# Side-chain changes in a minibinder against arsenate reductase

Target, arsenate reductase: MTSEHPAVLFVCSKNGGKSQLAAGLMRDLAGDHVAVYSAGTKPAESLNGQAVESLAELGIDVTGEYPKPVTDEVLNTVDAVIVLGTEAKLDPPAGKRFEIWETDEPSERGIEGMERMRLVRDDIKDRVQKLYTELGQK

Starting minibinder, 90 residues: HHKKKGGGGSEEDRAERMRILRRQMEHGASRFKVFLEVEIAQGNADPDEIINLFVRRFRYKASRYFLPEEVERYAEEFRRRIEIIAAEVQ

This is the structural model for those sequences.
Amino acid sequence: MTSEHPAVLFVCSKNGGKSQLAAGLMRDLAGDHVAVYSAGTKPAESLNGQAVESLAELGIDVTGEYPKPVTDEVLNTVDAVIVLGTEAKLDPPAGKRFEIWETDEPSERGIEGMERMRLVRDDIKDRVQKLYTELGQK
Amino acid sequence: HHKKKGGGGSEEDRAERMRILRRQMEHGASRFKVFLEVEIAQGNADPDEIINLFVRRFRYKASRYFLPEEVERYAEEFRRRIEIIAAEVQ
């Protein structure tokens, strides 16, 4: 995306789950109004199947995505970097909006499987909608 | 990504596709509201064009699960819903 529209990088450790949820939800919400990137500090081999399914339930197809590392190129490209969870370690890039989202962890209260993933997705959805509203302020 | 192909046209299969459609309608309406509110705040709002955009996207998503005639009925239901939202936001 060009400098005319904000560019956002969503980061987690594996880039198979939380950051893919955030990226998919933002692309779905914003269309061309936000350039969306995602990456992992320790990328997995493949997408998290439950994350993919949870987005598919909302009509969001991320099957063409893949886990990938954080690069200097992407860090230099984006206006904002959002780290999902506390496991990913990333030094704040100079001059960029930088946030850490400590997202819901339903497994801490015994919720597992798709129910857990839907709760994680919905928590991230609310945060993505708030971020989009903030990015749209003149 | 359809839910599993189990059942092959069974009542369970159709019930699951309807659950997916309803989730897509709810999500789509929520998304439409947020998108429109931002467009209005930026002074860019053309609500009719935004409604048309969201209905086209909904048709595309629904067409993966339903025949064209069904898709048009559900798209009209979705359109009516987001038209109400647009009136309330303005």

The site on the target was mostly helical. Leu29, His33 and Tyr132 offered surfaces for packing, next to the polar Asp28, Lys125 and Gln129. A second stretch combined the acidic Glu53 and Glu57 with Leu58 and the loop residue Gly59, while Arg118 and Arg121 added positive charge. The binder met this site with two helices, using positions between 23 and 42 on the first and positions 57 and 61 on the second.

All structures here were predicted, and every binding outcome was computed from their interfaces rather than measured. Each variant was made from, and compared with, the best design so far, called the reference.

## F35Q

In the binder's first helix, Phe35 rested against target His33 and was replaced with glutamine. Relative to the reference, F35Q was predicted to bind worse, and it was set aside. The variant could not be placed reliably on the target, so its contacts were unknown. A flexible, polar amide was probably a poor substitute for a broad aromatic face.

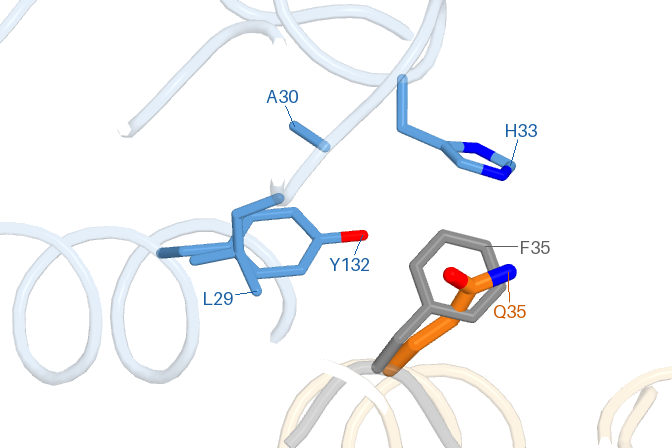
F35Q near target Leu29, Ala30, His33 and Tyr132, with the old side chain gray, the new one orange and the target's residues blue. These views use one predicted model apiece and draw its polar contacts as dashes; a bond that most other predictions lack is treated as absent in the text.

## V34L

Binder Val34 nestled among target Leu29, Gln129 and Tyr132, and leucine enlarged it by one carbon. After V34L, the binder was expected to bind more loosely, so valine stayed. No trustworthy arrangement of the complex emerged. Both residues are hydrophobic, which suggested that the difficulty lay in leucine's longer reach or different branching.

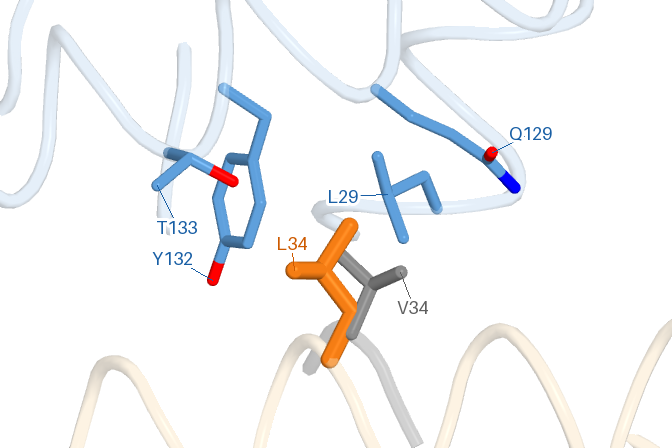
V34L beside target Leu29, Gln129, Tyr132 and Thr133.

## R57H

On the binder's second helix, Arg57 formed a salt bridge with target Asp28. Following R57H, the modelled complex was less stable, and the mutation was dropped. The binder's placement became uncertain. Histidine is shorter than arginine and mostly uncharged at neutral pH, so it was plausibly a poorer partner for the carboxylate.

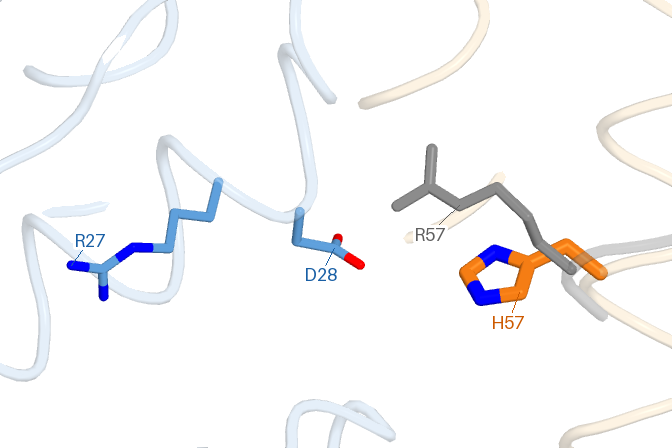
R57H with target Arg27 and Asp28.

## Q42S

Binder Gln42 hydrogen-bonded to the backbone of target Gly136. It also lay against target Lys138 and bonded to it through its own backbone. When introduced into this binder, Q42S had little effect on predicted binding, and the reference stood. The shorter serine made no lasting contact with the target, implying that these interactions were dispensable.

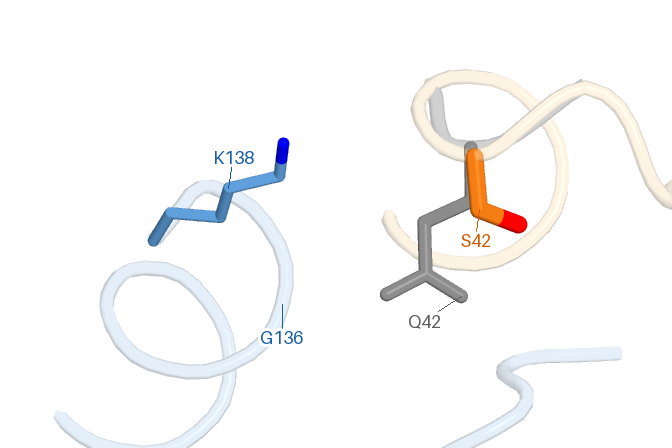
Q42S near target Gly136 and Lys138.

## Q42E

The same binder glutamine, in contact with target Gly136 and Lys138, was next exchanged for glutamate. Given Q42E, the variant was expected to fall short of the reference in binding, and glutamine remained. There was no dependable bound structure to inspect. Since serine had been tolerated, the added negative charge was a likelier cause than the loss of glutamine's contacts.

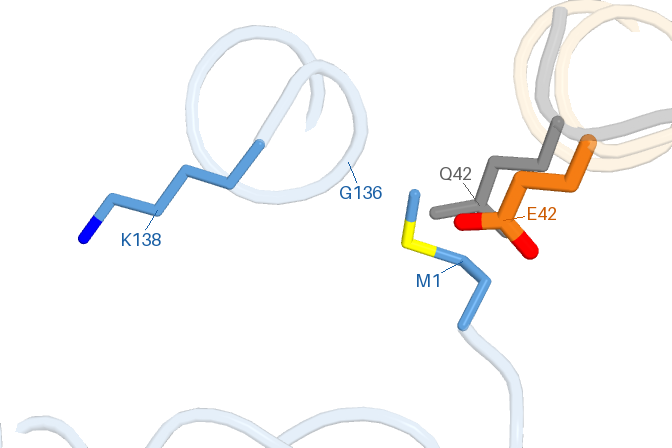
Q42E with target Met1, Gly136 and Lys138.

## V34Y

This mutation put tyrosine where binder Val34 met target Leu29, Gln129 and Tyr132. Compared with the reference, V34Y was predicted to bind worse and was discarded. As with leucine, the way the variant sat on the target was unresolved. Together, the two results suggested a snug space with little room beyond what valine filled.

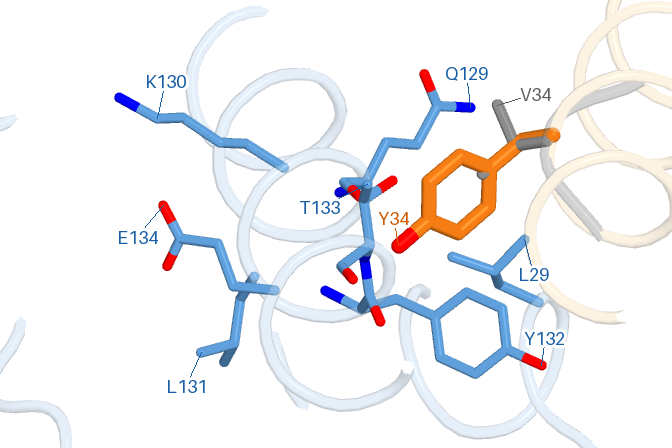
V34Y laid onto the earlier design's pose, with target Leu29, Gln129, Lys130, Leu131, Tyr132, Thr133 and Glu134.

## R57K

Binder Arg57, paired with target Asp28, was changed to lysine, which is also positive. After R57K, the binder was predicted to bind tighter, and this variant became the reference. Lys57 only grazed Asp28, so the contacts did not explain the gain. Read alongside R57H, the result hinted that positive charge mattered here, although arginine's guanidinium group was not required.

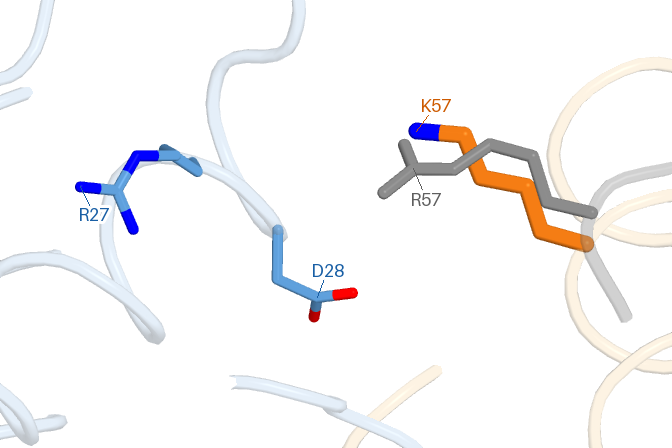
R57K beside target Arg27 and Asp28.

## F35L

In the new reference, binder Phe35 leaned on both His33 and Tyr132 of the target. Following F35L, the complex was computed to be far less stable, and phenylalanine was retained. The variant had no convincing position on the target. Leucine preserved the nonpolar character that glutamine had lacked, so the size or flat shape of the ring seemed important too.

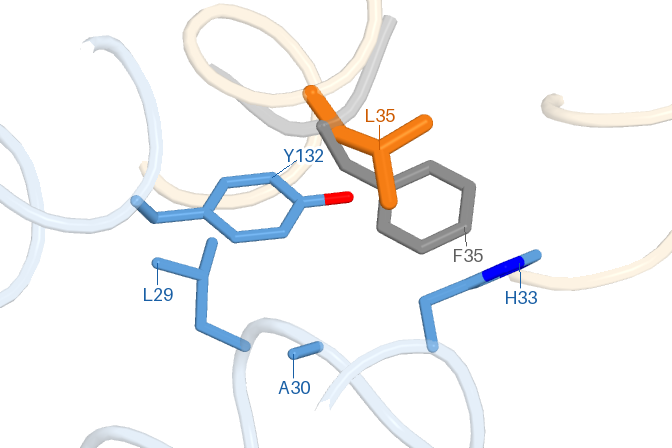
F35L among target Leu29, Ala30, His33 and Tyr132.

## K61A

Lys61, on the binder's second helix, formed a salt bridge with target Asp28, hydrogen-bonded to the backbone of Leu58 and lay against Gly59. Once introduced, K61A greatly improved predicted binding, making R57K+K61A the reference.

Ala61 settled against target Leu58. Binder Lys57 gained a salt bridge with target Asp28, binder Glu16 gained one with target Arg118, and binder Tyr60 met target Gly59. In exchange, binder Arg23 lost its salt bridge with target Glu57, Gln24 its packing against target Leu58, and His27 its hydrogen bond to target Asp28. Such widespread change suggested that a small, helix-friendly residue let the binder reseat itself, with Lys57 taking over the charge pairing.

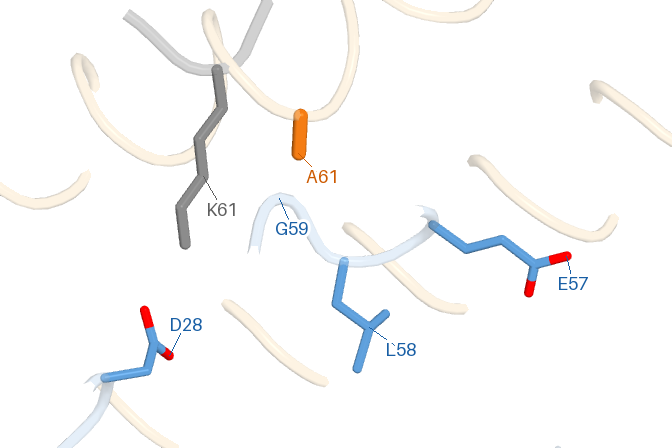
K61A with target Asp28, Glu57, Leu58 and Gly59.

## R23A

Binder Arg23, in the first helix, pressed against target Arg118 and lay close to the positive charges of both Arg118 and Arg121. Given R23A, the variant was expected to surpass the reference in binding, and the mutation was carried forward. Ala23 merely brushed target Leu58 and Arg121, while binder Gln42 lost its bond to target Gly136. With so little new contact, relief of charge repulsion was the likeliest explanation.

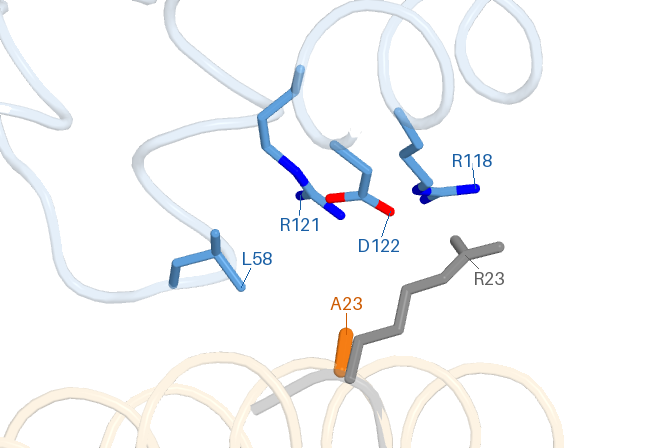
R23A near target Leu58, Arg118, Arg121 and Asp122.

## Q24R

Binder Gln24, which hydrogen-bonded to the backbone of target Glu57, was replaced with arginine. Relative to the reference, Q24R was predicted to bind worse and was not kept.

Arg24 bonded to the backbones of target Ala56 and Glu57 and packed against Glu57 and Leu58. Binder Arg31 and Gln42 also gained bonds to the target backbone. However, the salt bridge from binder Glu16 to target Arg118 disappeared, and binder Arg19 approached that same positive residue. Binder Ile20 and Val34 lost their packing against target Glu57 and Tyr132, respectively. These wider costs may have outweighed the added contacts.

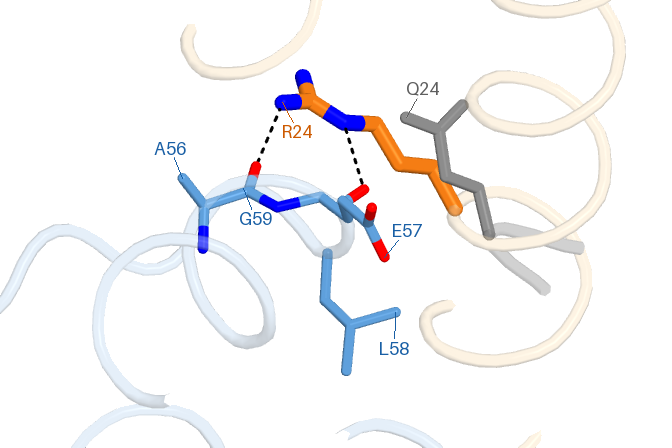
Q24R alongside target Ala56, Glu57, Leu58 and Gly59.

## R31N

Arg31, on the binder's first helix, lay against target Asp28 and formed a salt bridge with it. After R31N, the binder was expected to bind tighter, and the reference became R23A+R31N+R57K+K61A.

Asn31 hydrogen-bonded to target Asp28, Lys125 and Gln129 and touched Leu29. The backbone of binder His27 gained a bond to target Lys125, and binder Gln42 recovered its bond to target Gly136. Target Tyr132 now met binder Phe35 instead of Val34. A compact amide, able both to donate and to accept hydrogen bonds, probably suited this mix of charges better than arginine did.

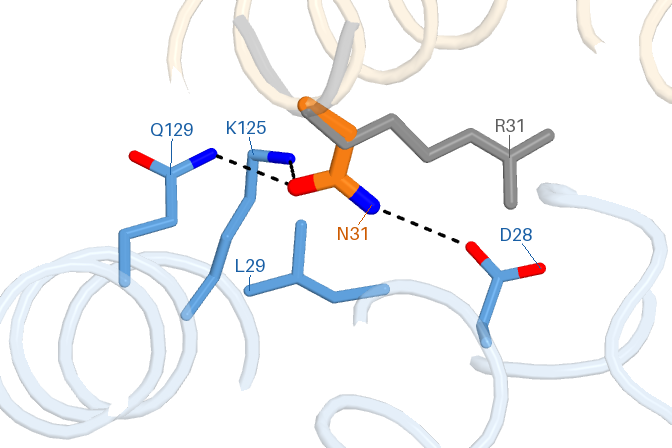
R31N among target Asp28, Leu29, Lys125 and Gln129.

## Y60R

Binder Tyr60 reached from the second helix to rest on target Gly59. Following Y60R, the modelled complex was about equally stable, and tyrosine stayed. Arg60 found no persistent partner on the target, and binder His27 lost its hydrogen bonding to target Lys125. Neither loss registered clearly, suggesting that the ring's contact with the loop contributed little.

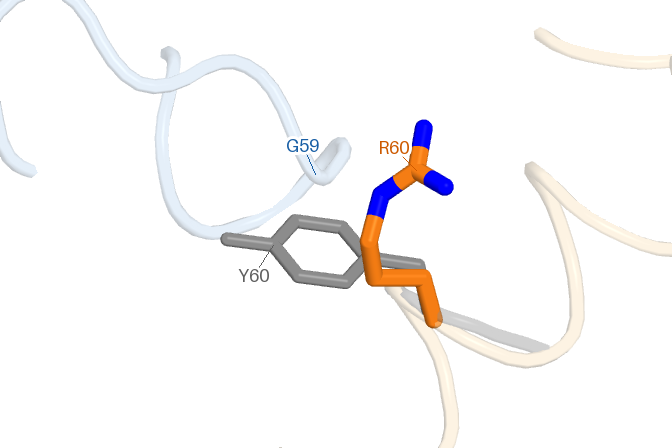
Y60R beside target Gly59.

## E39D

Binder Glu39 hydrogen-bonded to target His33, and aspartate offered the same charge on a shorter side chain. In this binder, E39D had no clear effect on predicted binding and was not adopted. Asp39 scarcely reached His33. Binder Gln24 gained packing against target Leu58, while binder Phe35 parted from target Tyr132. The bond to His33 therefore appeared to be optional.

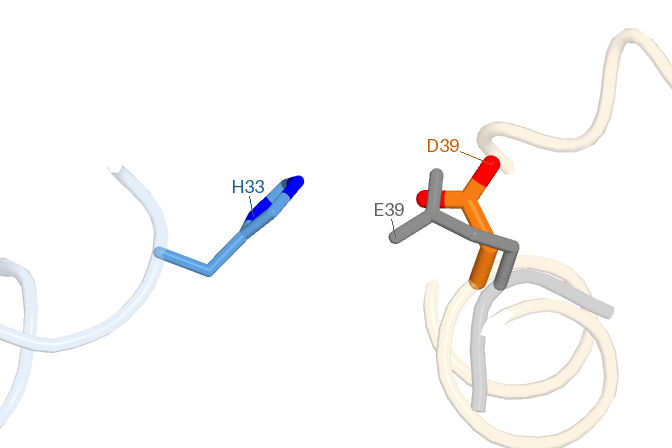
E39D next to target His33.

## A23M

Binder Ala23, in only faint contact with target Leu58 and Arg121, was lengthened to methionine. Given A23M, the variant was expected to roughly equal the reference in binding, so alanine remained. Met23 lay against target Arg118, as arginine once had, but carried no charge. Its tolerance supported the idea that arginine's drawback had been charge more than size.

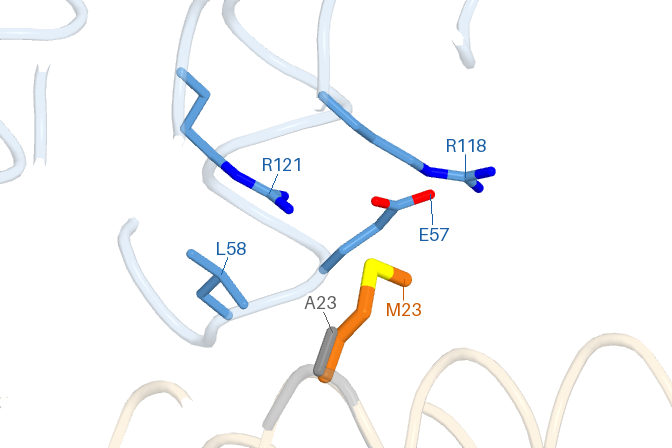
A23M with target Glu57, Leu58, Arg118 and Arg121.

## E39Q

Binder Glu39, the hydrogen-bond partner of target His33, was changed to its neutral amide. Against the reference, E39Q was predicted to bind about the same and was left out. Gln39 bonded to target Tyr132 instead, while binder Val34 gained contact with that tyrosine and binder Phe35 with target Ala30. Position 39 apparently needed neither a negative charge nor one particular partner.

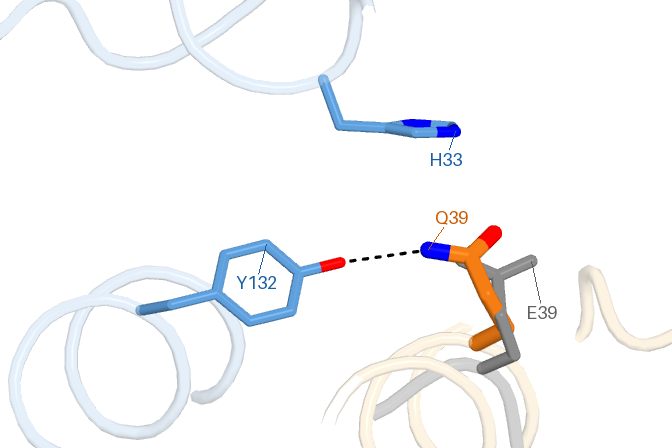
E39Q near target His33 and Tyr132.

## Y65W

On the binder's second helix, Tyr65 lay against target Glu57 and was replaced with tryptophan. After Y65W, the binder was expected to bind much as before, and the reference was unchanged. Trp65 kept the contact with Glu57. Binder Glu39, Tyr60 and Arg64 lost their respective interactions with target His33, Gly59 and Glu53. Those interactions may have been minor, or the larger ring may have compensated for them.

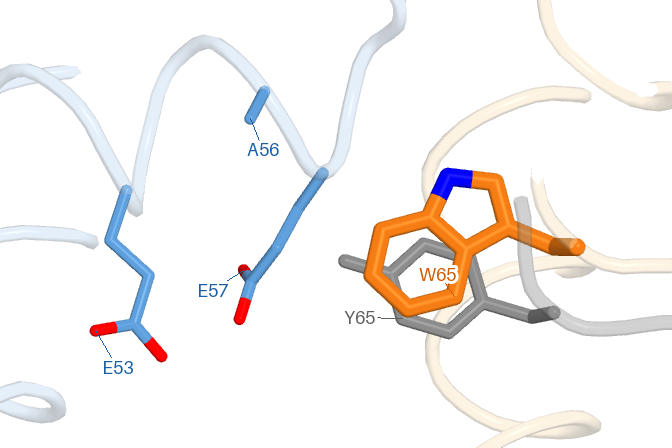
Y65W alongside target Glu53, Ala56 and Glu57.

## R23A+R31N+R57K+K61A

The best design overall carried R23A+R31N+R57K+K61A. It was predicted to bind far better than the starting design, and its interface was modelled with confidence.

Final sequence: HHKKKGGGGSEEDRAERMRILRAQMEHGASNFKVFLEVEIAQGNADPDEIINLFVRKFRYAASRYFLPEEVERYAEEFRRRIEIIAAEVQ

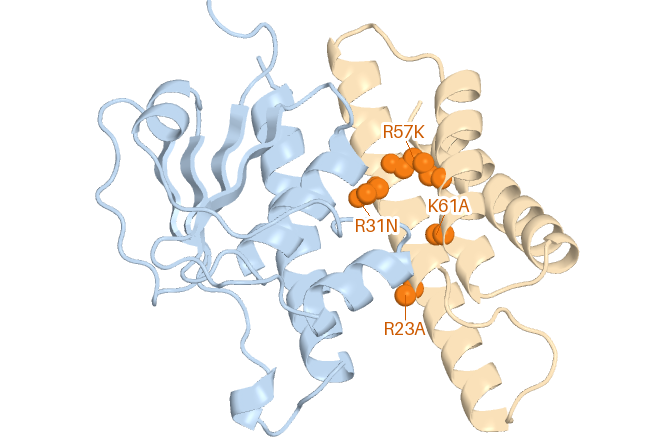
The whole final complex, with the target pale blue, the binder pale orange and the side chains that differ from the start as orange spheres.

## What this target wants from a binder

The predictions favored a closely fitted nonpolar patch on the binder's first helix: a small branched valine at 34 and an aromatic phenylalanine at 35, together covering target Leu29, His33 and Tyr132. Beside it, they favored asparagine at 31, linking target Asp28, Lys125 and Gln129. Binder His27 and Ser30 shared that polar network and Val38 extended the packing, although none of them was varied.

On the second helix, the preferred arrangement was lysine at 57, paired with target Asp28, and a small alanine at 61 against target Leu58. Position 23 did best with an uncharged residue near target Arg118 and Arg121. Binder positions 39, 60 and 65 tolerated the substitutions tried, and 42 accepted serine.

The changes to avoid, according to the predictions, were extra bulk at 34, loss of the ring at 35, histidine at 57, glutamate at 42, and arginine at 23 or 24. Arginine at 31 and lysine at 61 were also disfavored despite their salt bridges, so an attractive local contact was best judged together with its effect on the rest of the interface.